# Mutational analysis of a minibinder against a DUF1642 domain-containing protein

The surface covered by the binder consisted of an exposed β-strand, a neighbouring group of tryptophans and parts of two short helices. It belonged to the DUF1642 domain-containing protein of Lacticaseibacillus paracasei, of which the sequence used here may represent a single domain.

Target sequence: MSEEKLYAVKTDEGEFLSFSDDGDSVWNKAVGHFETDKQKARSWAYNRGGHVVTFVEEPEKVVLTKEQAEIVEEARVSDIPATHISCYTDAYNSEESLLIKAYVNGYTVAKEKKYNVKVPKKWSGDDKHYWSKIRDGSVMLMWAYLSNKDYVIPNQQFTEAEIEHYGLQDCEKEEVTDDGK

Starting binder sequence: NRRRRVSSLITEEEYEELLEALREAAKGRPAEVIVEEEEGESGRGLVVPEDVSVEALKRFRERVEEIVREEDARESFLYLVTQFIAIAERRRQ

Predicted complex (target, then binder):
């Protein structure tokens, strides 16, 4: 399906034209009559007041890696953005097309999933203990209750790669979400 | 009189022996045995240098078997050391 345009009639004060059951003009900030025929919408504006506005469906944003997003943002400040994208992408895997879409329509960056990893109940005596780690030149593994504060403690959040690194693949894991969902 | 806590399942003497054995495996580098009891919470852990060998960790595991007398505590430390052994084995590959 090609991109569909809808038209409405709007006042400078942000009110949209609609019609009562009797055909009288009704102006409302929350509700308006949409029309697919631009000339019909223009006729309404000429006869009833206001001006025509065009609506399109918001384009769906692509998901990029962090590295891909850097390429797009570098292209935005380049005098030759299309060439920049072409130079830094792998043409074989359609990456160029993806980044052009991202440049034009915007994008989101993929979030790396984080997990809280449970210590087996057999060892901790309950289901409330979680593995904790240190980020440095030594390995620390210990189990502790999960923090009940609003901040996220990095030492109890593991990526899938870290779970494999610490040998915790067989432990239950719970995905960390920003909004508790 | 250090401020480190010893649980009711492991004596201060057992703690010190574990720490000494771990430091022997670490060849005198910084290493720690963590046994924490907080109000209503307890925790166990180890801090081990990344380059401690699999063989040294396996010897430490044998020392845990000899040192810790209470079965539940002993098994939890053995499980913990087994995780460090798995990490070290992966590093060799």
């Amino acid at each position: 399906m090609s991109e569909e345009k809808l038209y409405a009639v709007k006042t400078d004060e942000g009110e949209f034209l609609s019609f009562s059951d009797d055909g009288d003009s009704v102006w409302n900030k929350a509700v308006g009559h949409f029309e697919t025929d631009k000339q019909k919408a223009r006729s309404w504006a000429y006869n009833r007041g206001g001006h025509v506005v065009t609506f399109v469906e918001e384009p769906e944003k692509v998901v990029l890696t962090k590295e891909q997003a850097e390429i797009v943002e570098e292209a935005r400040v380049s005098d030759i953005p299309a060439t920049h994208i072409s130079c830094y992408t792998d043409a074989y895997n359609s990456e160029e097309s993806l980044l052009i879409k991202a440049y034009v329509n915007g994008y989101t960056v993929a979030k790396e999933k984080k997990y809280n990893v449970k210590v087996p109940k057999k060892w901790s005596g309950d289901d409330k203990h979680y593995w904790s780690k240190i980020r440095d030149g030594s390995v620390m593994l210990m189990w502790a209750y999960l923090s009940n504060k609003d901040y996220v403690i990095p030492n109890q959040q593991f990526t899938e790669a870290e779970i494999e690194h610490y040998g915790l693949q067989d432990c239950e894991k719970e995905e960390v979400t920003d909004d508790g969902k | 009189n250090r401020r480190r806590r010893v649980s009711s399942l492991i004596t201060e003497e057992e703690y010190e022996e574990l720490l000494e054995a771990l430091r022997e495996a670490a060849k005198g580098r910084p290493a720690e045995v963590i046994v924490e009891e907080e109000e209503g919470e307890s925790g166990r852990g180890l801090v081990v240098p990344e380059d401690v060998s699999v063989e040294a960790l396996k010897r430490f595991r044998e020392r845990v078997e000899e040192i810790v007398r209470e079965e539940d505590a002993r098994e939890s430390f053995l499980y913990l050391v087994t995780q460090f052994i798995a990490i070290a084995e992966r590093r060799r590959q």

In the starting complex, strand 2 of the 93-residue binder formed backbone hydrogen bonds with target V139, L141 and W143, while helix 3 lay across the adjacent side chains. Throughout, residues numbered up to 93 are the binder's, and those numbered 120 or higher are the target's. Each candidate was made from, and compared with, the best design so far, termed the baseline. All structures and outcomes were computed rather than measured, so experiments might show different effects on binding.

## 1. Q83E

Q83, in helix 3, made only glancing contact with target W131, L141, Y166, G167 and L168. Replacing it with glutamate reduced predicted binding, and the mutation was discarded. The complex could not be modelled reliably, but a negative charge may have been costly in these largely nonpolar surroundings.

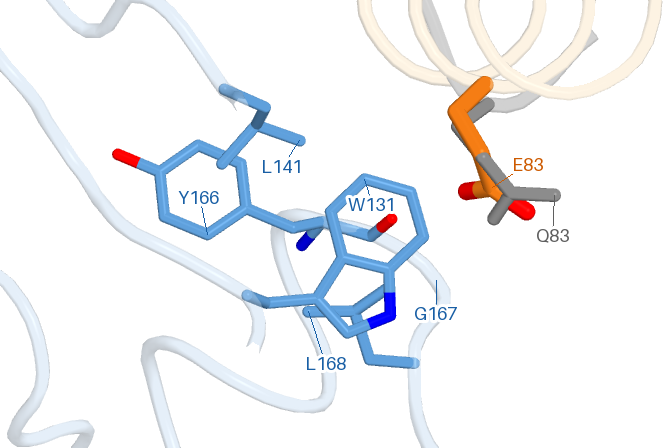
Q83E is shown with the old side chain in gray, the new one in orange, and target W131, L141, Y166, G167 and L168 in blue. Dashes in these pictures mark polar contacts in a single prediction; some don't hold up in repeat predictions, and the text doesn't count them.

## 2. G45I and I87Y

Two residues were enlarged together: G45 in strand 2, which grazed target L141 and M142, and I87 in helix 3, which rested against Y166. The candidate scored below the baseline and was dropped. Its placement on the target was uncertain. Crowding was plausible at either site, and the two effects could not be separated.

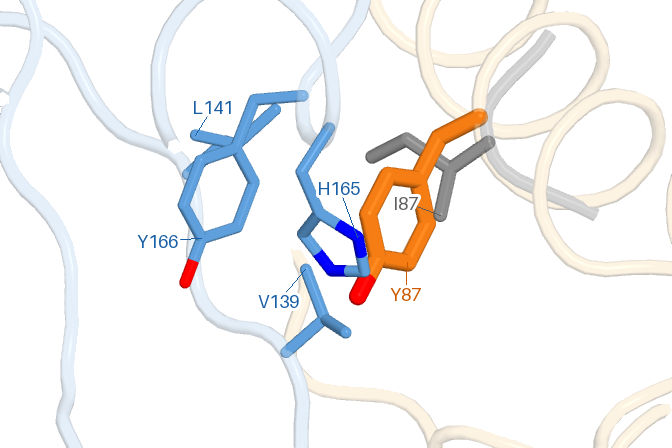
I87Y is shown near target V139, L141, H165 and Y166, with the candidate superimposed on the baseline pose.

## 3. E41H and Q83N

Loop residue E41, which lay against target Y145, became histidine, while the loosely engaged Q83 was shortened to asparagine. Predicted binding was essentially unchanged, and the baseline was retained. H41 hydrogen-bonded to D126 and touched H129, while N83 hydrogen-bonded to the Y166 backbone and touched G167. Elsewhere, binder E75 gained a salt bridge to K122, although contacts with V139 and P120 were lost. The new polar interactions may have done little more than replace bonds to water.

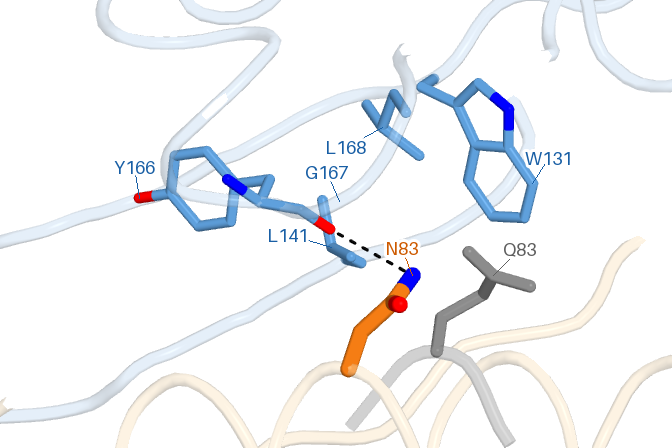
Q83N is shown among target W131, L141, Y166, G167 and L168.

## 4. F84I

In helix 3, F84 covered V139, M140 and L141 of the target strand. Its mutation to isoleucine was predicted to be neutral and was not adopted. I84 reached only V139, which suggested that the wider coverage of the aromatic ring was dispensable in this background.

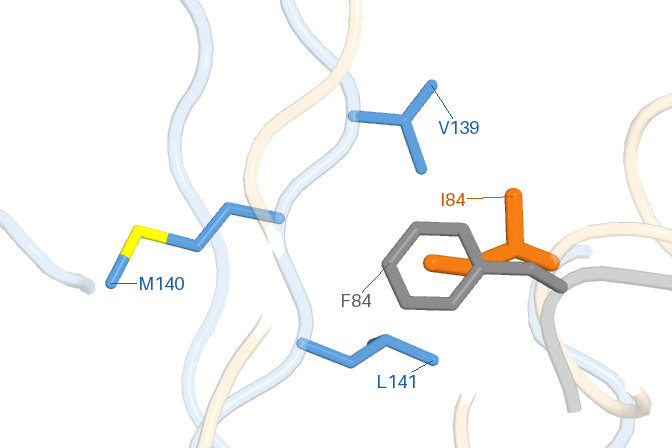
F84I is shown beside target V139, M140 and L141.

## 5. L80Y

L80, one helical turn away, sat against target W131 and L141. With tyrosine in its place, the candidate scored below the baseline, so leucine stayed. No dependable model of the complex emerged. A rigid ring with a polar tip probably fitted poorly in the space that leucine had filled.

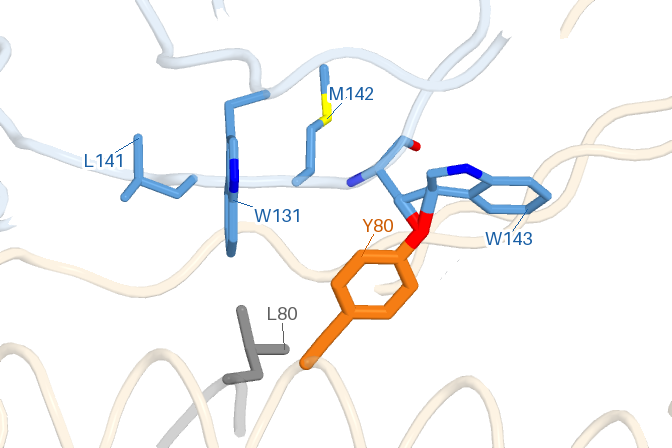
L80Y is shown with target W131, L141, M142 and W143.

## 6. Y79F

This mutation removed the hydroxyl from Y79, a helix 3 residue in contact with target P120, W123, W131 and W143. Predicted binding was greatly improved, and the candidate became the baseline. F79 nestled against W123, W131 and L168. Along the same helix, E75 gained a salt bridge to K122, S76 reached W123 and Q83 settled against Y166, while loop residue E50 lost contact with V139. The hydrophobic site probably favored a ring with no hydroxyl to desolvate, allowing the helix to seat more closely.

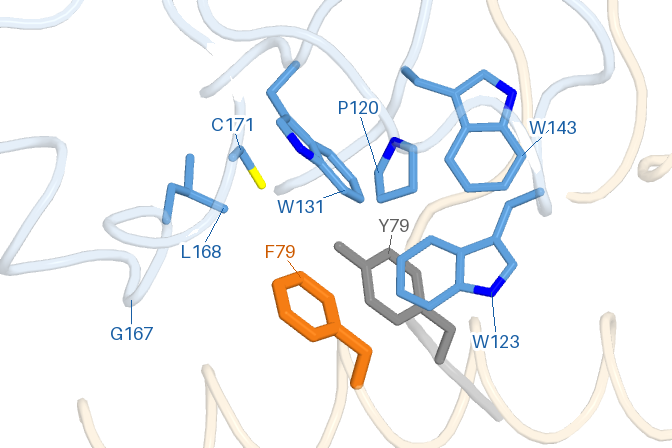
Y79F is shown among target residues including W123, W131, W143 and L168.

## 7. G45Q and S76Y

G45, at the fringe of target L141 and M142, became glutamine, and S76, which met W123 and W143 from helix 3, became tyrosine. The pair was predicted to be deleterious and was rejected. Q45 contacted M142 and Y76 contacted W123 and W131, but the binder shifted, and its R44 lost both backbone pairing and packing with W143. Added bulk at either position may have levered the strands apart.

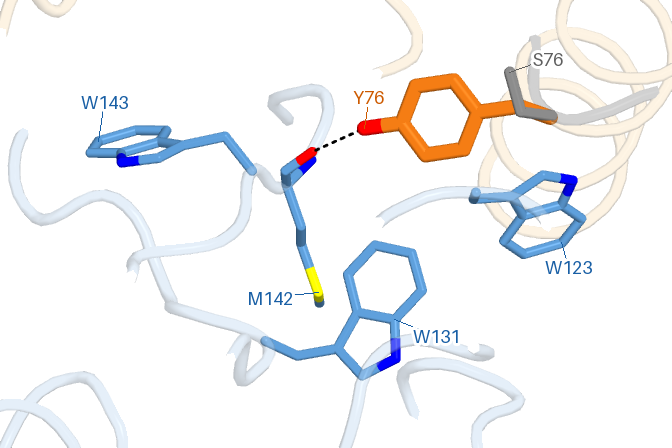
S76Y is shown with target W123, W131, M142 and W143.

## 8. Q83K

Q83, now resting against target Y166 and G167, was changed to lysine. Predicted binding was sharply reduced, and glutamine was kept. The binder could not be placed with confidence. Because glutamate had also been unfavorable, whereas the candidate carrying asparagine was neutral, the site appeared to prefer an uncharged side chain.

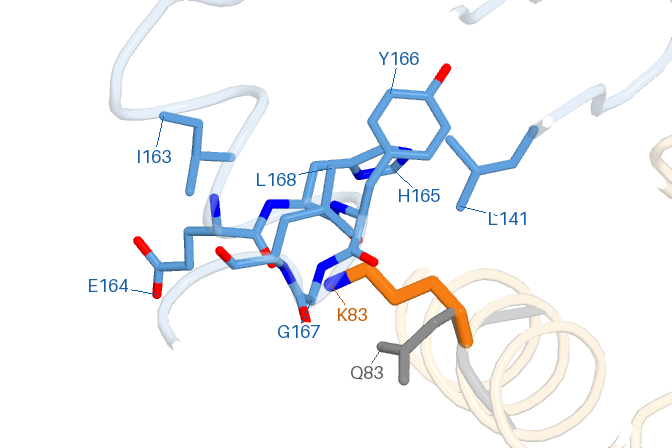
Q83K is shown near target L141 and I163 to L168, with the candidate superimposed on the baseline pose.

## 9. V6G and E75R

Loop residue V6, which only brushed target K122, W123 and G125, became glycine. At the same time, arginine replaced E75 of helix 3, which formed a salt bridge with K122 and touched W123. This candidate scored far below the baseline and was discarded. Neither new residue held a stable target contact, the binder moved, and Q83 lost contact with G167. Charge reversal near K122 was a plausible cause, although a more flexible loop could also have contributed.

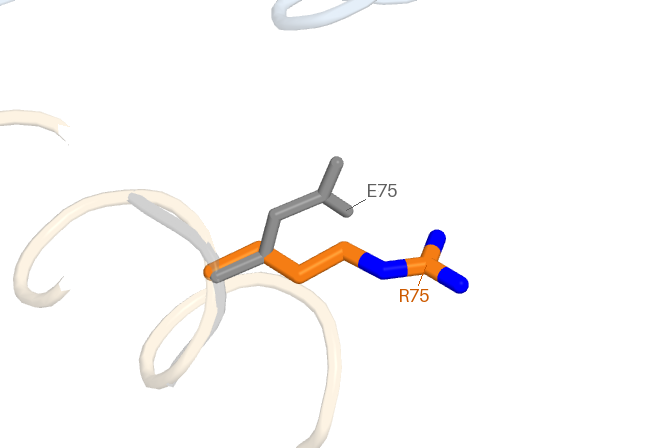
E75R is shown with the baseline binder superimposed on the new pose and no target residue near enough to be drawn.

## 10. R44S

R44 in strand 2 both paired with the backbone of target W143 and lay against that residue. Shortening it to serine was predicted to be strongly deleterious, so arginine remained. S44 preserved the backbone hydrogen bond but not the packing, and the E50–G137 and E75–W123 contacts also disappeared. Strand pairing alone thus seemed insufficient. Arginine can lay its long chain and cationic tip against a tryptophan ring, which serine cannot.

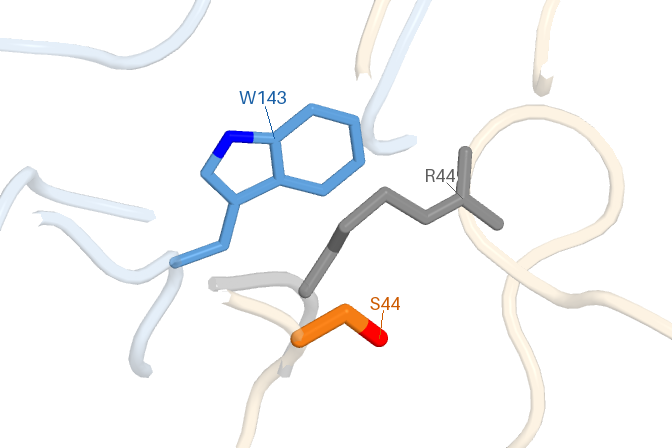
R44S is shown beside target W143.

## 11. E37M and D72N

Methionine replaced E37, a loop residue without lasting target contact, and asparagine replaced D72, which skimmed K122 and W123 from helix 3. Predicted binding was improved, and both mutations entered the baseline. M37 still made no stable contact, whereas N72 hydrogen-bonded to the K122 backbone and leaned on W123. An amide can donate a hydrogen bond that a carboxylate cannot, offering a possible explanation, but neither mutation was tested alone.

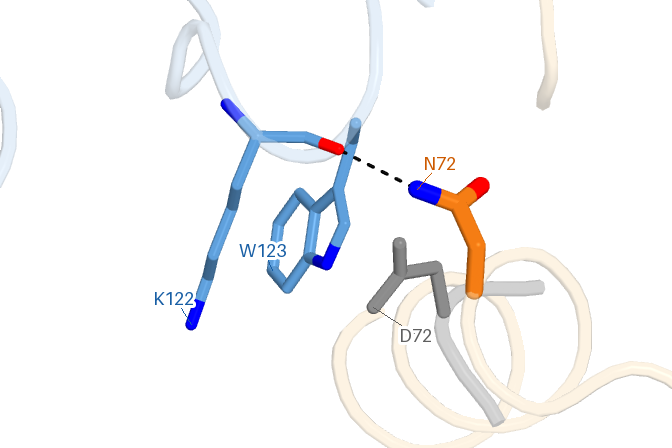
D72N is shown with target K122 and W123.

## 12. R90M

Near the end of helix 3, R90 lay against target H165 and hydrogen-bonded to its backbone. Methionine at this position greatly reduced predicted binding and was not carried forward. M90 had no persistent contact with the target. Lacking a side-chain hydrogen-bond donor, it probably left this end of the helix unanchored.

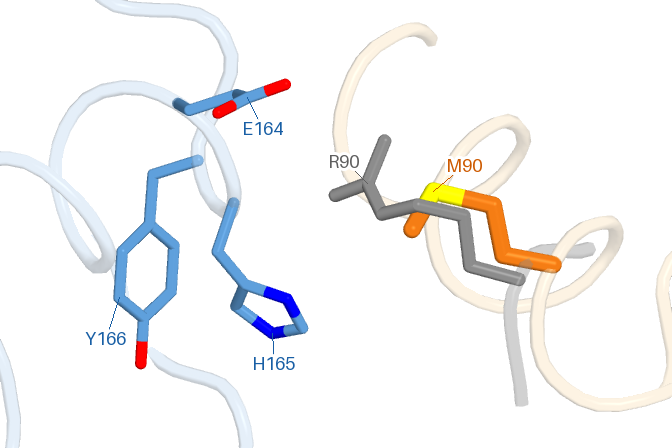
R90M is shown near target E164, H165 and Y166.

## 13. V48I and F79Y

V48, which paired with the backbone of target V139 from strand 2, became isoleucine, while F79, set against W123, W131 and L168, reverted to tyrosine. The candidate scored below the baseline and was set aside. I48 kept the pairing, and Y79 kept the ring contacts while adding a hydrogen bond to the G167 backbone, but N72 lost contact with W123. The result agreed with the earlier preference for phenylalanine, even with a partner for the hydroxyl, although V48I may have shared the cost.

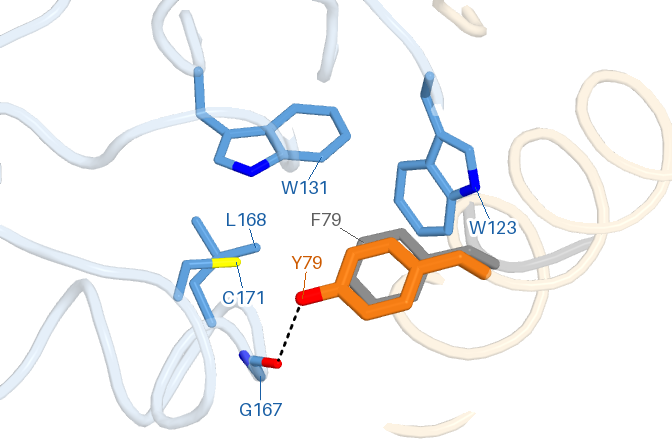
F79Y is shown among target W123, W131, G167, L168 and C171.

## 14. V48F and L80R

Phenylalanine replaced V48, the backbone partner of target V139, and arginine replaced L80, the neighbour of W131 and L141. Together they were predicted to be highly deleterious, and the baseline stood. Both positions kept their partners, yet the E41–Y145, G43–W143 and L46–L141 backbone hydrogen bonds were lost. A charge in the hydrophobic centre, a bulkier strand residue, or both may have distorted the pairing.

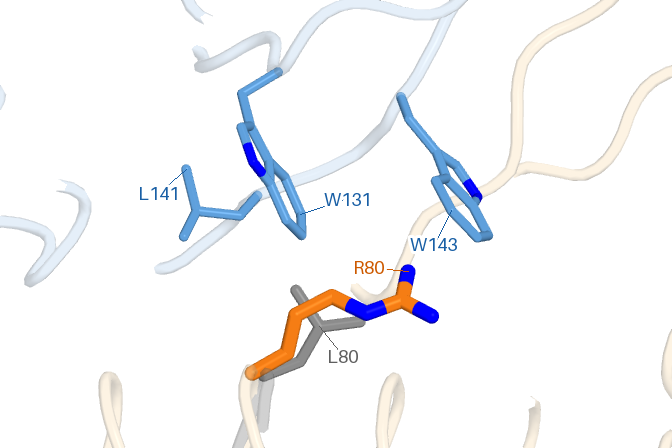
L80R is shown with target W131, L141 and W143.

## 15. V47R

V47 in strand 2, which contacted target M140, was mutated to arginine. The candidate scored above the baseline and replaced it. R47 maintained the M140 contact and added a salt bridge to D136 and a hydrogen bond to S138. Its aliphatic stem apparently stood in for valine while its tip reached polar partners, outweighing the accompanying loss of the E75–K122 salt bridge.

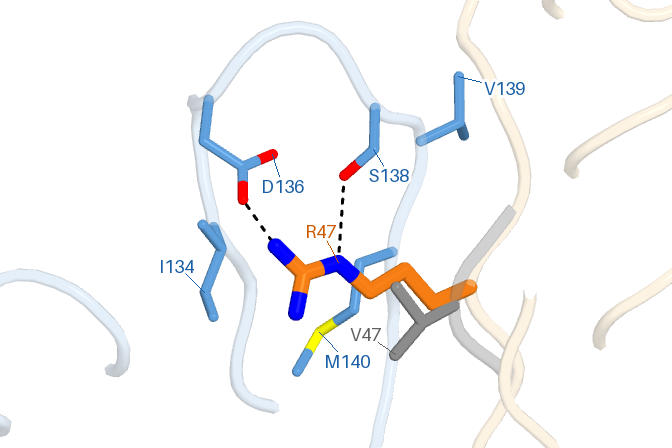
V47R is shown with target I134, D136, S138, V139 and M140.

## 16. N72W

Tryptophan was introduced in place of N72, which hydrogen-bonded to the backbone of target K122 and touched W123. Predicted binding was about the same, so asparagine was retained. W72 lay against both residues without the hydrogen bond. The E75–K122 salt bridge returned, while a backbone bond between E50 and G137 was lost. These gains and losses may have roughly cancelled.

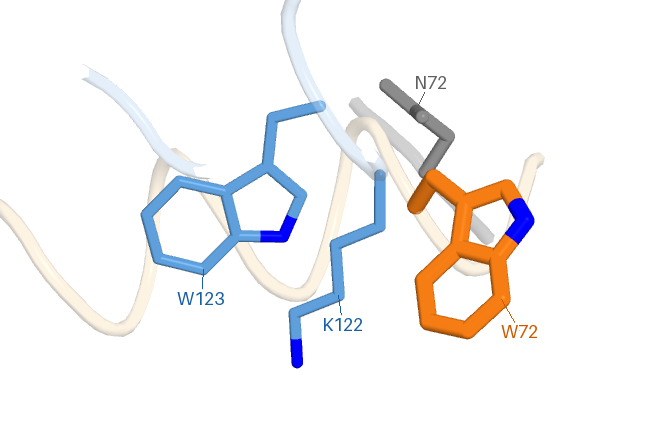
N72W is shown beside target K122 and W123.

## The final design and the preferences of the target

The best design was candidate 15, which carried E37M, V47R, D72N and Y79F. It scored far above the starting binder, and its interface was predicted with confidence.

Final binder sequence: NRRRRVSSLITEEEYEELLEALREAAKGRPAEVIVEMEEGESGRGLRVPEDVSVEALKRFRERVEEIVREENARESFLFLVTQFIAIAERRRQ

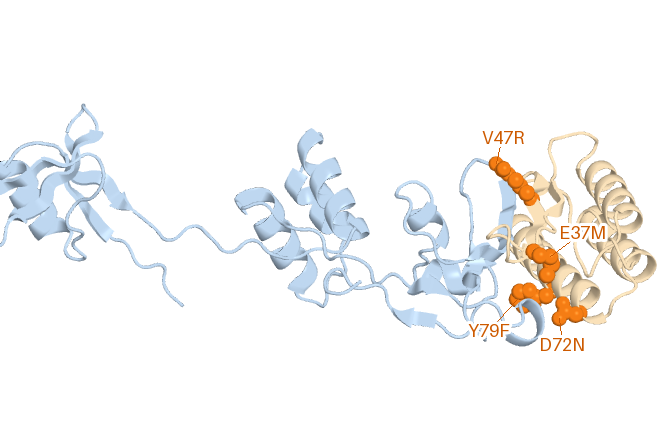
The final complex is shown with the target in pale blue, the binder in pale orange, and side chains that differ from the start as orange spheres.

The predictions favored a binder that paired with the target backbone from G137 to Y145, using positions 41, 43, 44, 46, 48 and 50. Long side chains reinforced this pairing, with R44 lying against W143 and R47 reaching across M140 to D136 and S138.

On helix 3, they favored a nonpolar centre, with phenylalanine at 79 against W123, W131 and L168, and leucine at 80 against W131 and L141. Position 83 was best left as a neutral amide, while 84 accepted either phenylalanine or isoleucine. Hydrogen bonds to the target backbone flanked this centre, from R90 to H165 and from N72 to K122, although tryptophan served about as well at 72.

The changes to avoid, according to the predictions, were tyrosine at 79 or 80, either charge at 83, and loss of the arginines at 44 and 90. Added bulk at 45, 48, 76 or 87, glycine at 6, and arginine at 75 or 80 also appeared unfavorable, but that evidence came only from paired mutations.